Q: What surface of the target does this binder cover?

A: The target is a bacterial cupin, and the binder, a 63-residue minibinder of three helices, covers a patch of strands and loops where aromatic and aliphatic side chains lie among charged ones. All structures and binding outcomes here are computed predictions, not measurements.

Q: Here is the target sequence: MLCCLCVLLRAFTSHAQGLPDNKFGDIYSENIKWSPFPAFPPEARLAILVGEPQKNGPYVIRVRVPAGVILRPHIHPENRIYTVISGVFYIGIGEKFDASKLTAYPPGSVVVLPGNTPHFHWAKSGSYETQVTANGPLGISYVNPEDDPRNKNKQPENVH

And here is the starting binder: GVTEEDLKDIREMNIKELIHTINQVLDMIKESTDPEEKANLKAIAAAKIQVLKEKIAEARAQQ

The two are predicted to dock like this:
């Protein structure tokens, strides 16, 4: 009985945080743990590398967006610094998706996105991967609430 | 076009994820007015559809 409880507690805590921001540590790229993120399209992946994004304090996440996937206009309250790791990051500023407003950022690029700035991005030339550095709490709200995957009540198996 | 990195991502998706992203890409093809963008999106959709067919065939073979 006690052993089962201890196992469950470890499993829950292992999904919520990355490396502490105040101790030496490392993560090699092949050991990055990717998972879906409820606020993103279901095929996108997020990994927590440093900190606890839901809490006050520094965080570092990695985001991987497969070819063709769109993140529709949304807002973060915190300032974010994007570093493009691979692929081309197409990002636009505005409250409506408009492909003509996208700017292309190849690997190595850095983009500073001030908090409360509506923006959208699209993996239009293939998958891309970005690293985001910010001070939590991580927040996300969609300009159009109907675009928020968290507000959709349909079952994953119901596809018509 | 579609790279090996793209194919790796596509192959990691389950059937339900593939159907969702295929439908989104098809909608973007209909809305696109740029021929080069449209051609690239069609290549992405074709790759996803091929992987979907393979996953359906694999699921049927295991019954």
């Amino acid at each position: 009985m006690l052993c089962c409880l201890c196992v469950l507690l470890r499993a829950f805590t292992s999904h919520a945080q990355g490396l502490p921001d105040n101790k030496f540590g490392d993560i090699y790229s092949e050991n990055i743990k990717w998972s879906p993120f409820p606020a993103f399209p279901p095929e996108a992946r997020l990994a927590i590398l440093v900190g606890e994004p839901q809490k006050n304090g520094p965080y570092v996440i990695r985001v991987r967006v497969p070819a063709g996937v769109i993140l529709r206009p949304h807002i973060h309250p915190e300032n974010r610094i994007y570093t493009v790791i691979s692929g081309v990051f197409y990002i636009g500023i505005g409250e409506k998706f408009d492909a003509s407003k996208l700017t292309a950022y190849p690997p190595g690029s850095v983009v500073v996105l001030p908090g409360n700035t509506p923006h959208f991005h699209w993996a239009k030339s293939g998958s891309y991967e970005t690293q985001v550095t910010a001070n939590g709490p991580l927040g996300i709200s969609y300009v159009n609430p109907e675009d928020d995957p968290r507000n959709k009540n349909k079952q994953p198996e119901n596809v018509h | 076009g579609v790279t090996e990195e793209d194919l790796k991502d596509i192959r990691e998706m389950n059937i339900k994820e593939l159907i969702h992203t295929i439908n989104q890409v098809l909608d973007m093809i209909k809305e696109s007015t740029d021929p080069e963008e449209k051609a690239n999106l069609k290549a992405i959709a074709a790759a996803k559809i091929q992987v979907l067919k393979e996953k359906i065939a694999e699921a049927r073979a295991q019954q």

How do they meet?

A: The binder's first helix lies by target Arg64, Pro66, Ala67 and Ser127. Its second runs from target Pro42, Glu43 and Arg45 to a hydrophobic cluster of Ile70, Phe97 and Trp122. Its third reaches target Ala67, Trp122 and Lys124. Each step edits the current lead, the best binder so far, and is compared with it.

Q: What does p.Asp6Ala do?

A: It ranks far lower. Binder Asp6, in helix 1, rests against target Ala67 and hydrogen-bonds to Ser127, including its backbone. Alanine's side chain cannot make those bonds, which may be why the variant has no reliably predicted placement.

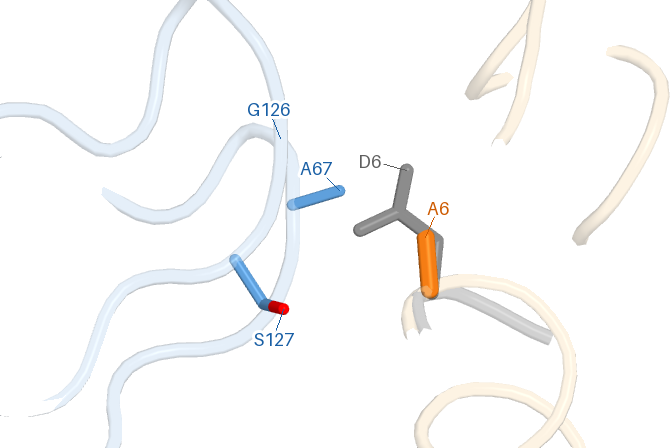
The edit p.Asp6Ala, overlaid on the earlier pose, with the old side chain gray, the new one orange, and target Ala67, Gly126 and Ser127 blue. Throughout, dashed lines are the polar contacts of just the one model drawn; a bond that most other predictions lack is treated as absent in the text.

Q: And p.Thr21Lys, in helix 2?

A: This also ranks far lower. Binder Thr21 sits against target Glu43 and hydrogen-bonds to it through the backbone. Lysine might seem to suit an acidic neighbour, but no dependable binding mode emerges, perhaps for lack of room.

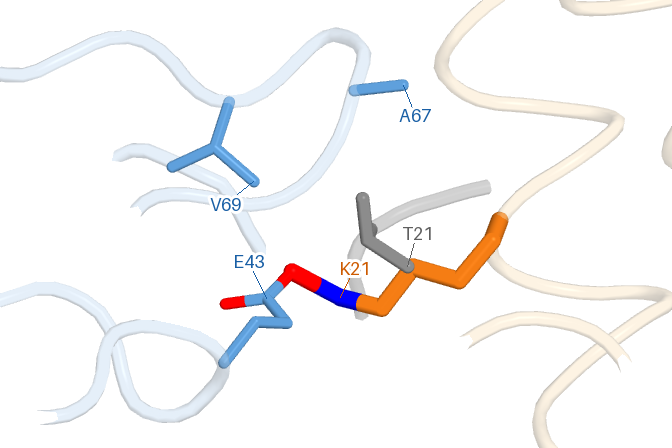
The edit p.Thr21Lys beside target Glu43, Ala67 and Val69.

Q: How does p.Glu17Lys fare?

A: It falls far below the current lead. Binder Glu17, in helix 2, forms a salt bridge with target Arg45. With lysine the binder's position becomes uncertain, plausibly because like charges now face each other.

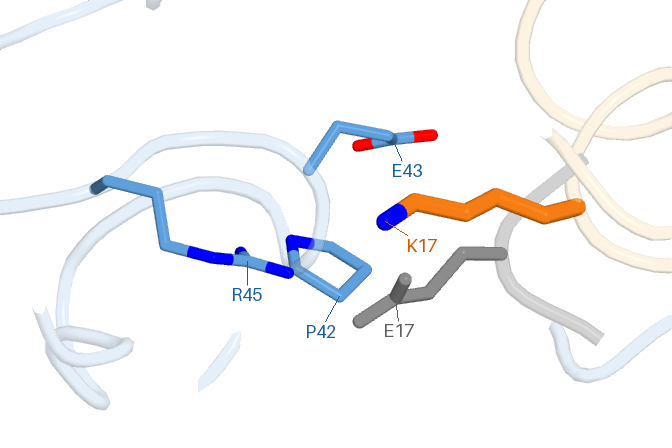
The edit p.Glu17Lys near target Pro42, Glu43 and Arg45.

Q: What about p.Gln24Asn/p.Leu41Gly?

A: The pair ranks lower. Binder Gln24 in helix 2 touches target Ile70, and binder Leu41 in helix 3 touches target Trp122; neither shorter replacement keeps a lasting contact. Glycine may also loosen the helix, but the two effects cannot be separated.

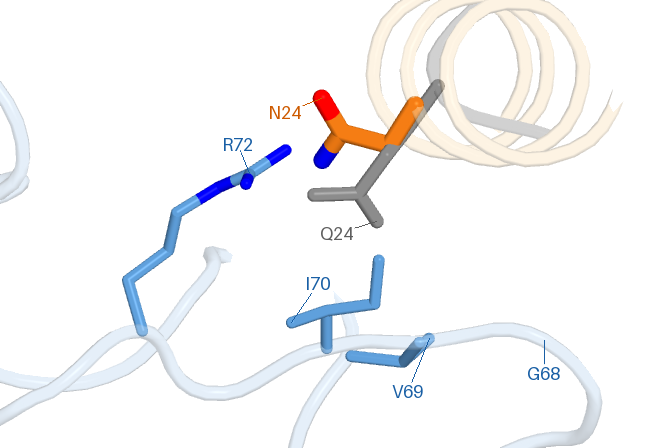
The edit p.Gln24Asn with target Gly68, Val69, Ile70 and Arg72.

Q: What happens with p.Lys48Leu, in helix 3?

A: It ranks higher and becomes the current lead. Binder Lys48 hydrogen-bonds to the backbone of target Ala67, whereas leucine makes no consistent contact. Elsewhere, binder Glu37 settles against target Lys124, binder Thr21 loses its packing with target Glu43, and binder Lys8 nears the like-charged target Arg64. These contacts do not explain the gain.

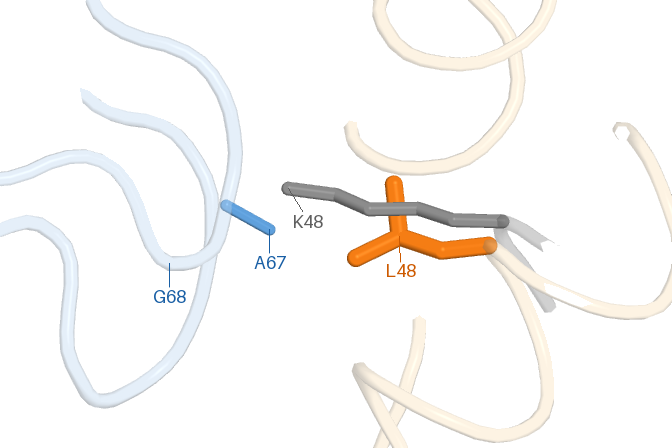
The edit p.Lys48Leu near target Ala67 and Gly68.

Q: And p.Ile44Met, in the same helix?

A: The result ranks far lower. Binder Ile44 lies against target Ala67, while methionine reaches target Phe97 and Trp122 and the binder shifts. Binder Asp6 loses its bond to the target Ser127 backbone, and binder Asp9 its salt bridge with target Arg64. The new hydrophobic contact seems to come at the expense of helix 1.

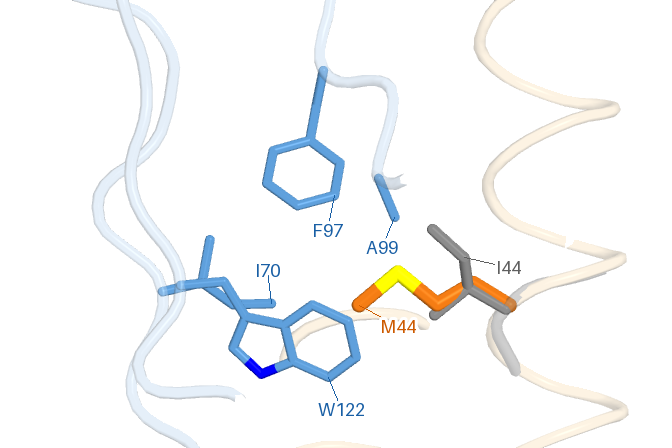
The edit p.Ile44Met, with the old binder overlaid on the new pose, by target Ile70, Phe97, Ala99 and Trp122.

Q: What does p.Ser32Ile bring?

A: A higher rank, so it is carried forward. Binder Ser32, in the loop between helices 2 and 3, has no stable partner, but isoleucine leans on target Trp122. Covering more of that aromatic ring is the likely benefit. Binder Thr21 also gains contact with target Val69, while binder Glu37 eases off target Lys124 but keeps their salt bridge.

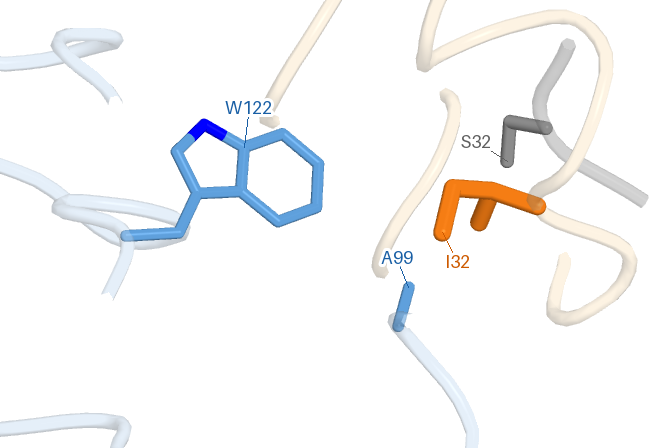
The edit p.Ser32Ile beside target Ala99 and Trp122.

Q: How about p.Glu37Asp, in helix 3?

A: That ranks lower. The binder's aspartate retains the salt bridge with target Lys124 and adds close contact with it, so the contacts offer no clear reason. Aspartate's weaker preference for helices may contribute.

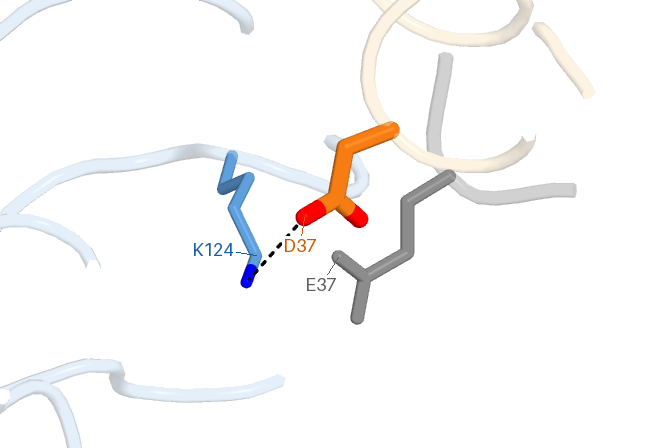
The edit p.Glu37Asp next to target Lys124.

Q: And p.Glu37Trp?

A: Tryptophan ranks far lower. It puts a bulky, neutral ring in place of the charge that pairs with target Lys124, and the complex can no longer be modelled with confidence. Either bulk or lost charge could be responsible.

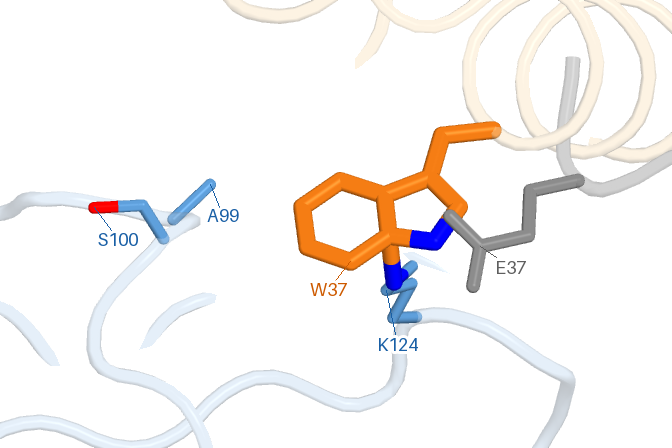
The edit p.Glu37Trp with target Ala99, Ser100 and Lys124.

Q: What comes of p.Asp9Ser/p.Glu37Tyr?

A: Together they rank far lower. Binder Asp9, in helix 1, touches target Arg64 and Pro66, pairs with the arginine's charge and hydrogen-bonds to Ser127; binder Glu37 pairs with target Lys124. The variant finds no convincing placement, possibly because both acids are gone, though neither edit can be blamed alone.

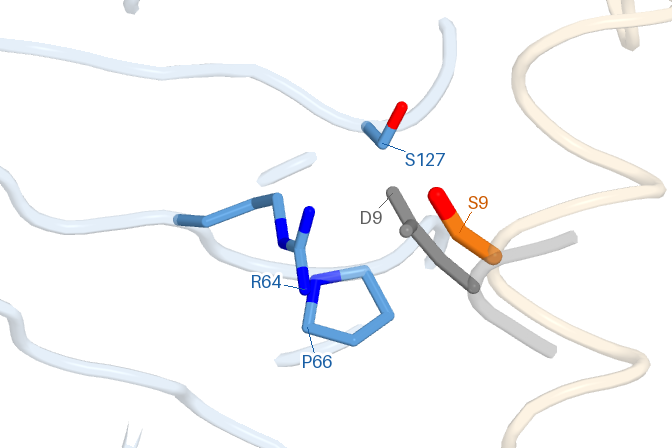
The edit p.Asp9Ser near target Arg64, Pro66 and Ser127.

Q: Where does p.Glu17Phe rank?

A: Lower than the current lead. By now binder Glu17 rests against target Pro42 and Glu43, and phenylalanine does likewise. However, binder His20 loses its hydrogen bond to target Glu43, suggesting that the ring disturbs its polar neighbours.

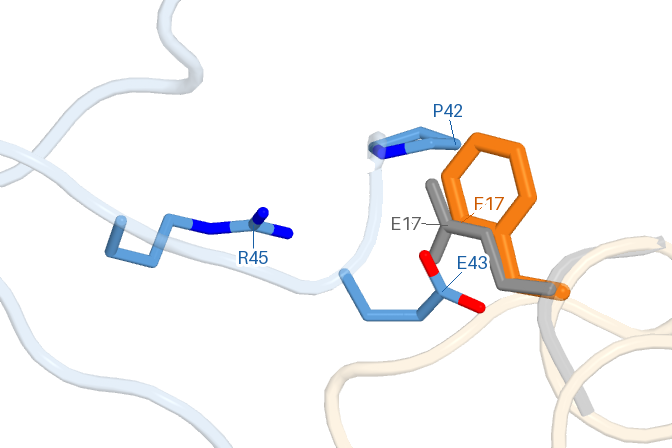
The edit p.Glu17Phe beside target Pro42, Glu43 and Arg45.

Q: What about p.Asp9Phe/p.Asn40Gln?

A: This step ranks higher, and both edits join the current lead. Binder Phe9 gives up aspartate's salt bridge and hydrogen bond to lie across target Arg64, Pro66 and Ser127, while binder Glu12 takes over the pairing with that arginine. In helix 3, binder Asn40 only grazes target Lys124 and Ser125, but the longer glutamine meets Ser125 and hydrogen-bonds to its backbone. Either edit, or both, could supply the gain.

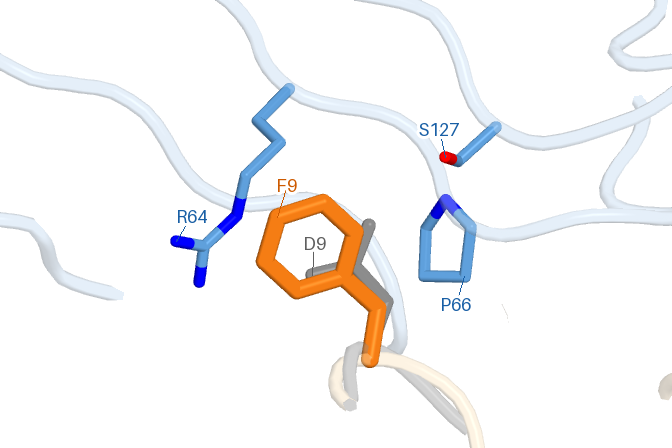
The edit p.Asp9Phe with target Arg64, Pro66 and Ser127.

Q: How does p.Asp6Glu do?

A: It ranks far lower, with no trustworthy predicted arrangement. The charge is unchanged, so binder Asp6's fit against target Ala67 and its bonds to Ser127 probably depend on side-chain length.

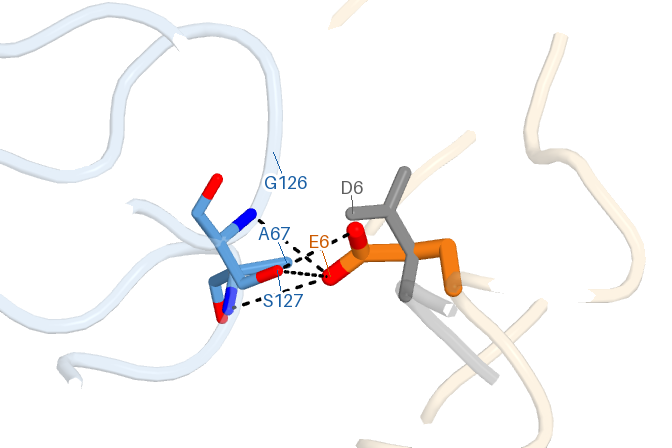
The edit p.Asp6Glu near target Ala67, Gly126 and Ser127.

Q: And p.Asp6Lys/p.Glu17Tyr?

A: The ranking drops far lower here too. The edits replace the binder acids facing target Ser127 and target Pro42 and Glu43, leaving the placement unresolved. That matches the other changes to binder Asp6, although tyrosine may share the cost.

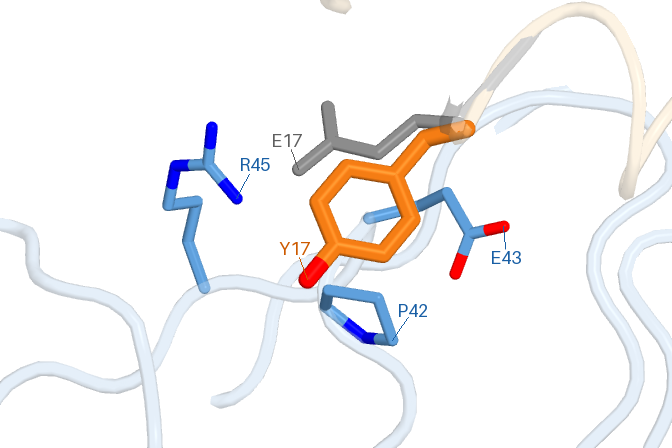
The edit p.Glu17Tyr, overlaid on the earlier pose, by target Pro42, Glu43 and Arg45.

Q: What follows from p.Met28Trp, in helix 2?

A: A lower rank. Binder Met28 nestles among target Ile70, Phe97 and Trp122. Tryptophan keeps the aromatic partners but exchanges target Ile70 for Ala99, so flexible methionine may follow this cluster's shape better than a rigid ring.

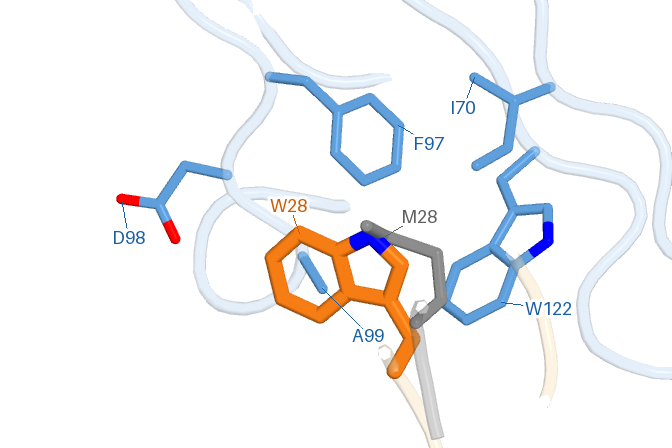
The edit p.Met28Trp among target Ile70, Phe97, Ala99 and Trp122.

Q: And p.Met13Leu?

A: It ranks about level and is not adopted. From the binder loop after helix 1, both side chains touch target Glu43 and Pro66, consistent with their similar size and nonpolar character.

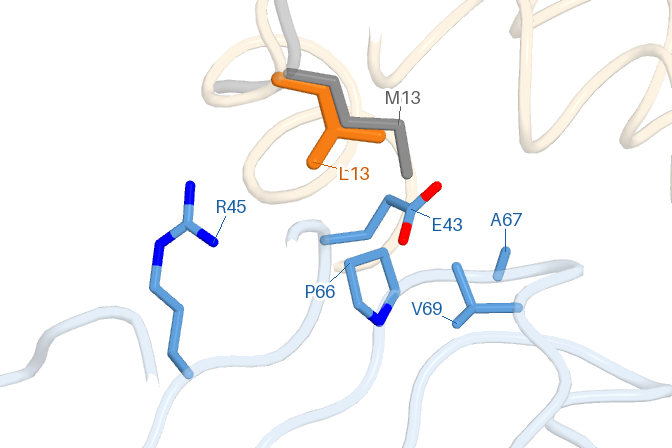
The edit p.Met13Leu near target Glu43, Pro66 and their neighbours.

Q: What does p.Phe9Gln/p.Glu17Tyr do?

A: This combination ranks lower. Binder Gln9 still meets target Arg64 and Pro66 but not Ser127. Binder Tyr17 stays against target Pro42 and Glu43, while binder His20 loses its bond to Glu43, as it does with Phe17. Both losses may matter.

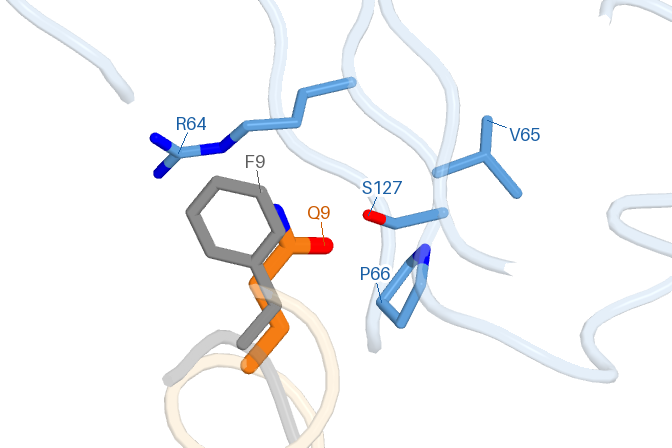
The edit p.Phe9Gln beside target Arg64, Val65, Pro66 and Ser127.

Q: How about p.Glu5Val/p.Ile10Val, both in helix 1?

A: They rank far lower. Binder position 5 only brushes target Ser127, and position 10 target Ala67, before and after; a faint contact with target Ser86 disappears. That hardly explains the drop. Farther away, despite some added packing, binder Ile32 leaves target Trp122 and binder Gln40 loses its bond to target Ser125, so the effect may be indirect.

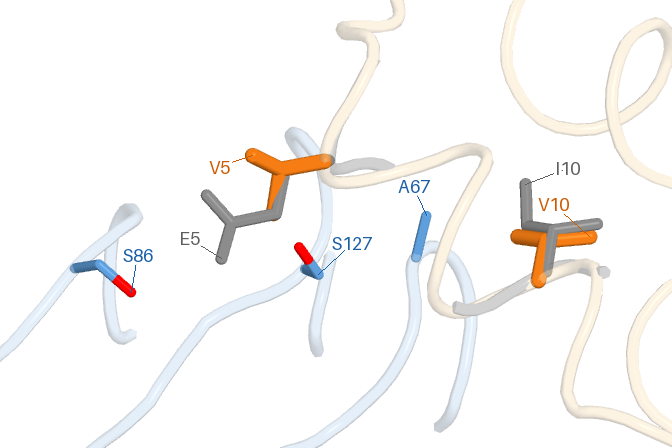
The edits p.Glu5Val/p.Ile10Val with target Ala67, Ser86 and Ser127.

Q: Which design is best overall?

A: The one carrying p.Asp9Phe/p.Ser32Ile/p.Asn40Gln/p.Lys48Leu, which ranks far higher than the start and has a confidently predicted interface. Its sequence is: GVTEEDLKFIREMNIKELIHTINQVLDMIKEITDPEEKAQLKAIAAALIQVLKEKIAEARAQQ

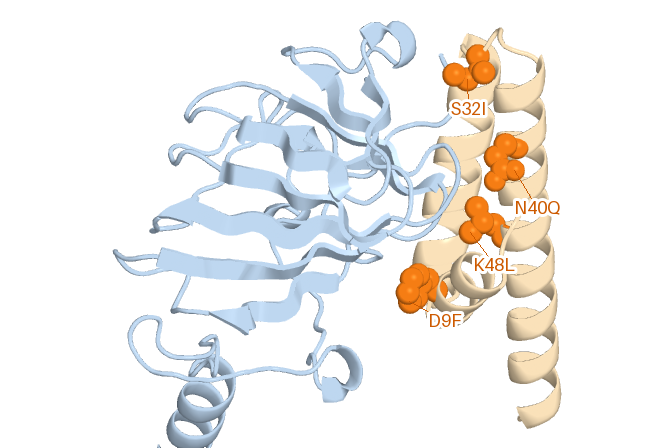
The whole final complex, with the target pale blue, the binder pale orange and side chains that differ from the start as orange spheres.

Q: So what does this target want from a binder?

A: The predictions favor polar side chains of particular lengths: binder Asp6 for target Ser127, compact binder Thr21 by target Glu43, and binder Glu37 for target Lys124. They also favor nonpolar cover around target Trp122, supplied by binder Met28, Ile32 and probably Leu41, with binder Ile44 staying by target Ala67. Binder Phe9 and Gln40 are favored as a pair, Leu48 is preferred without a lasting target contact, and position 13 accepts methionine or leucine.

On the binder, they argue against replacing Asp6, even with glutamate, and against lysine at 17 or 21, aromatic rings at 17, 28 or 37, aspartate at 37, methionine at 44, and valines at 5 and 10 together.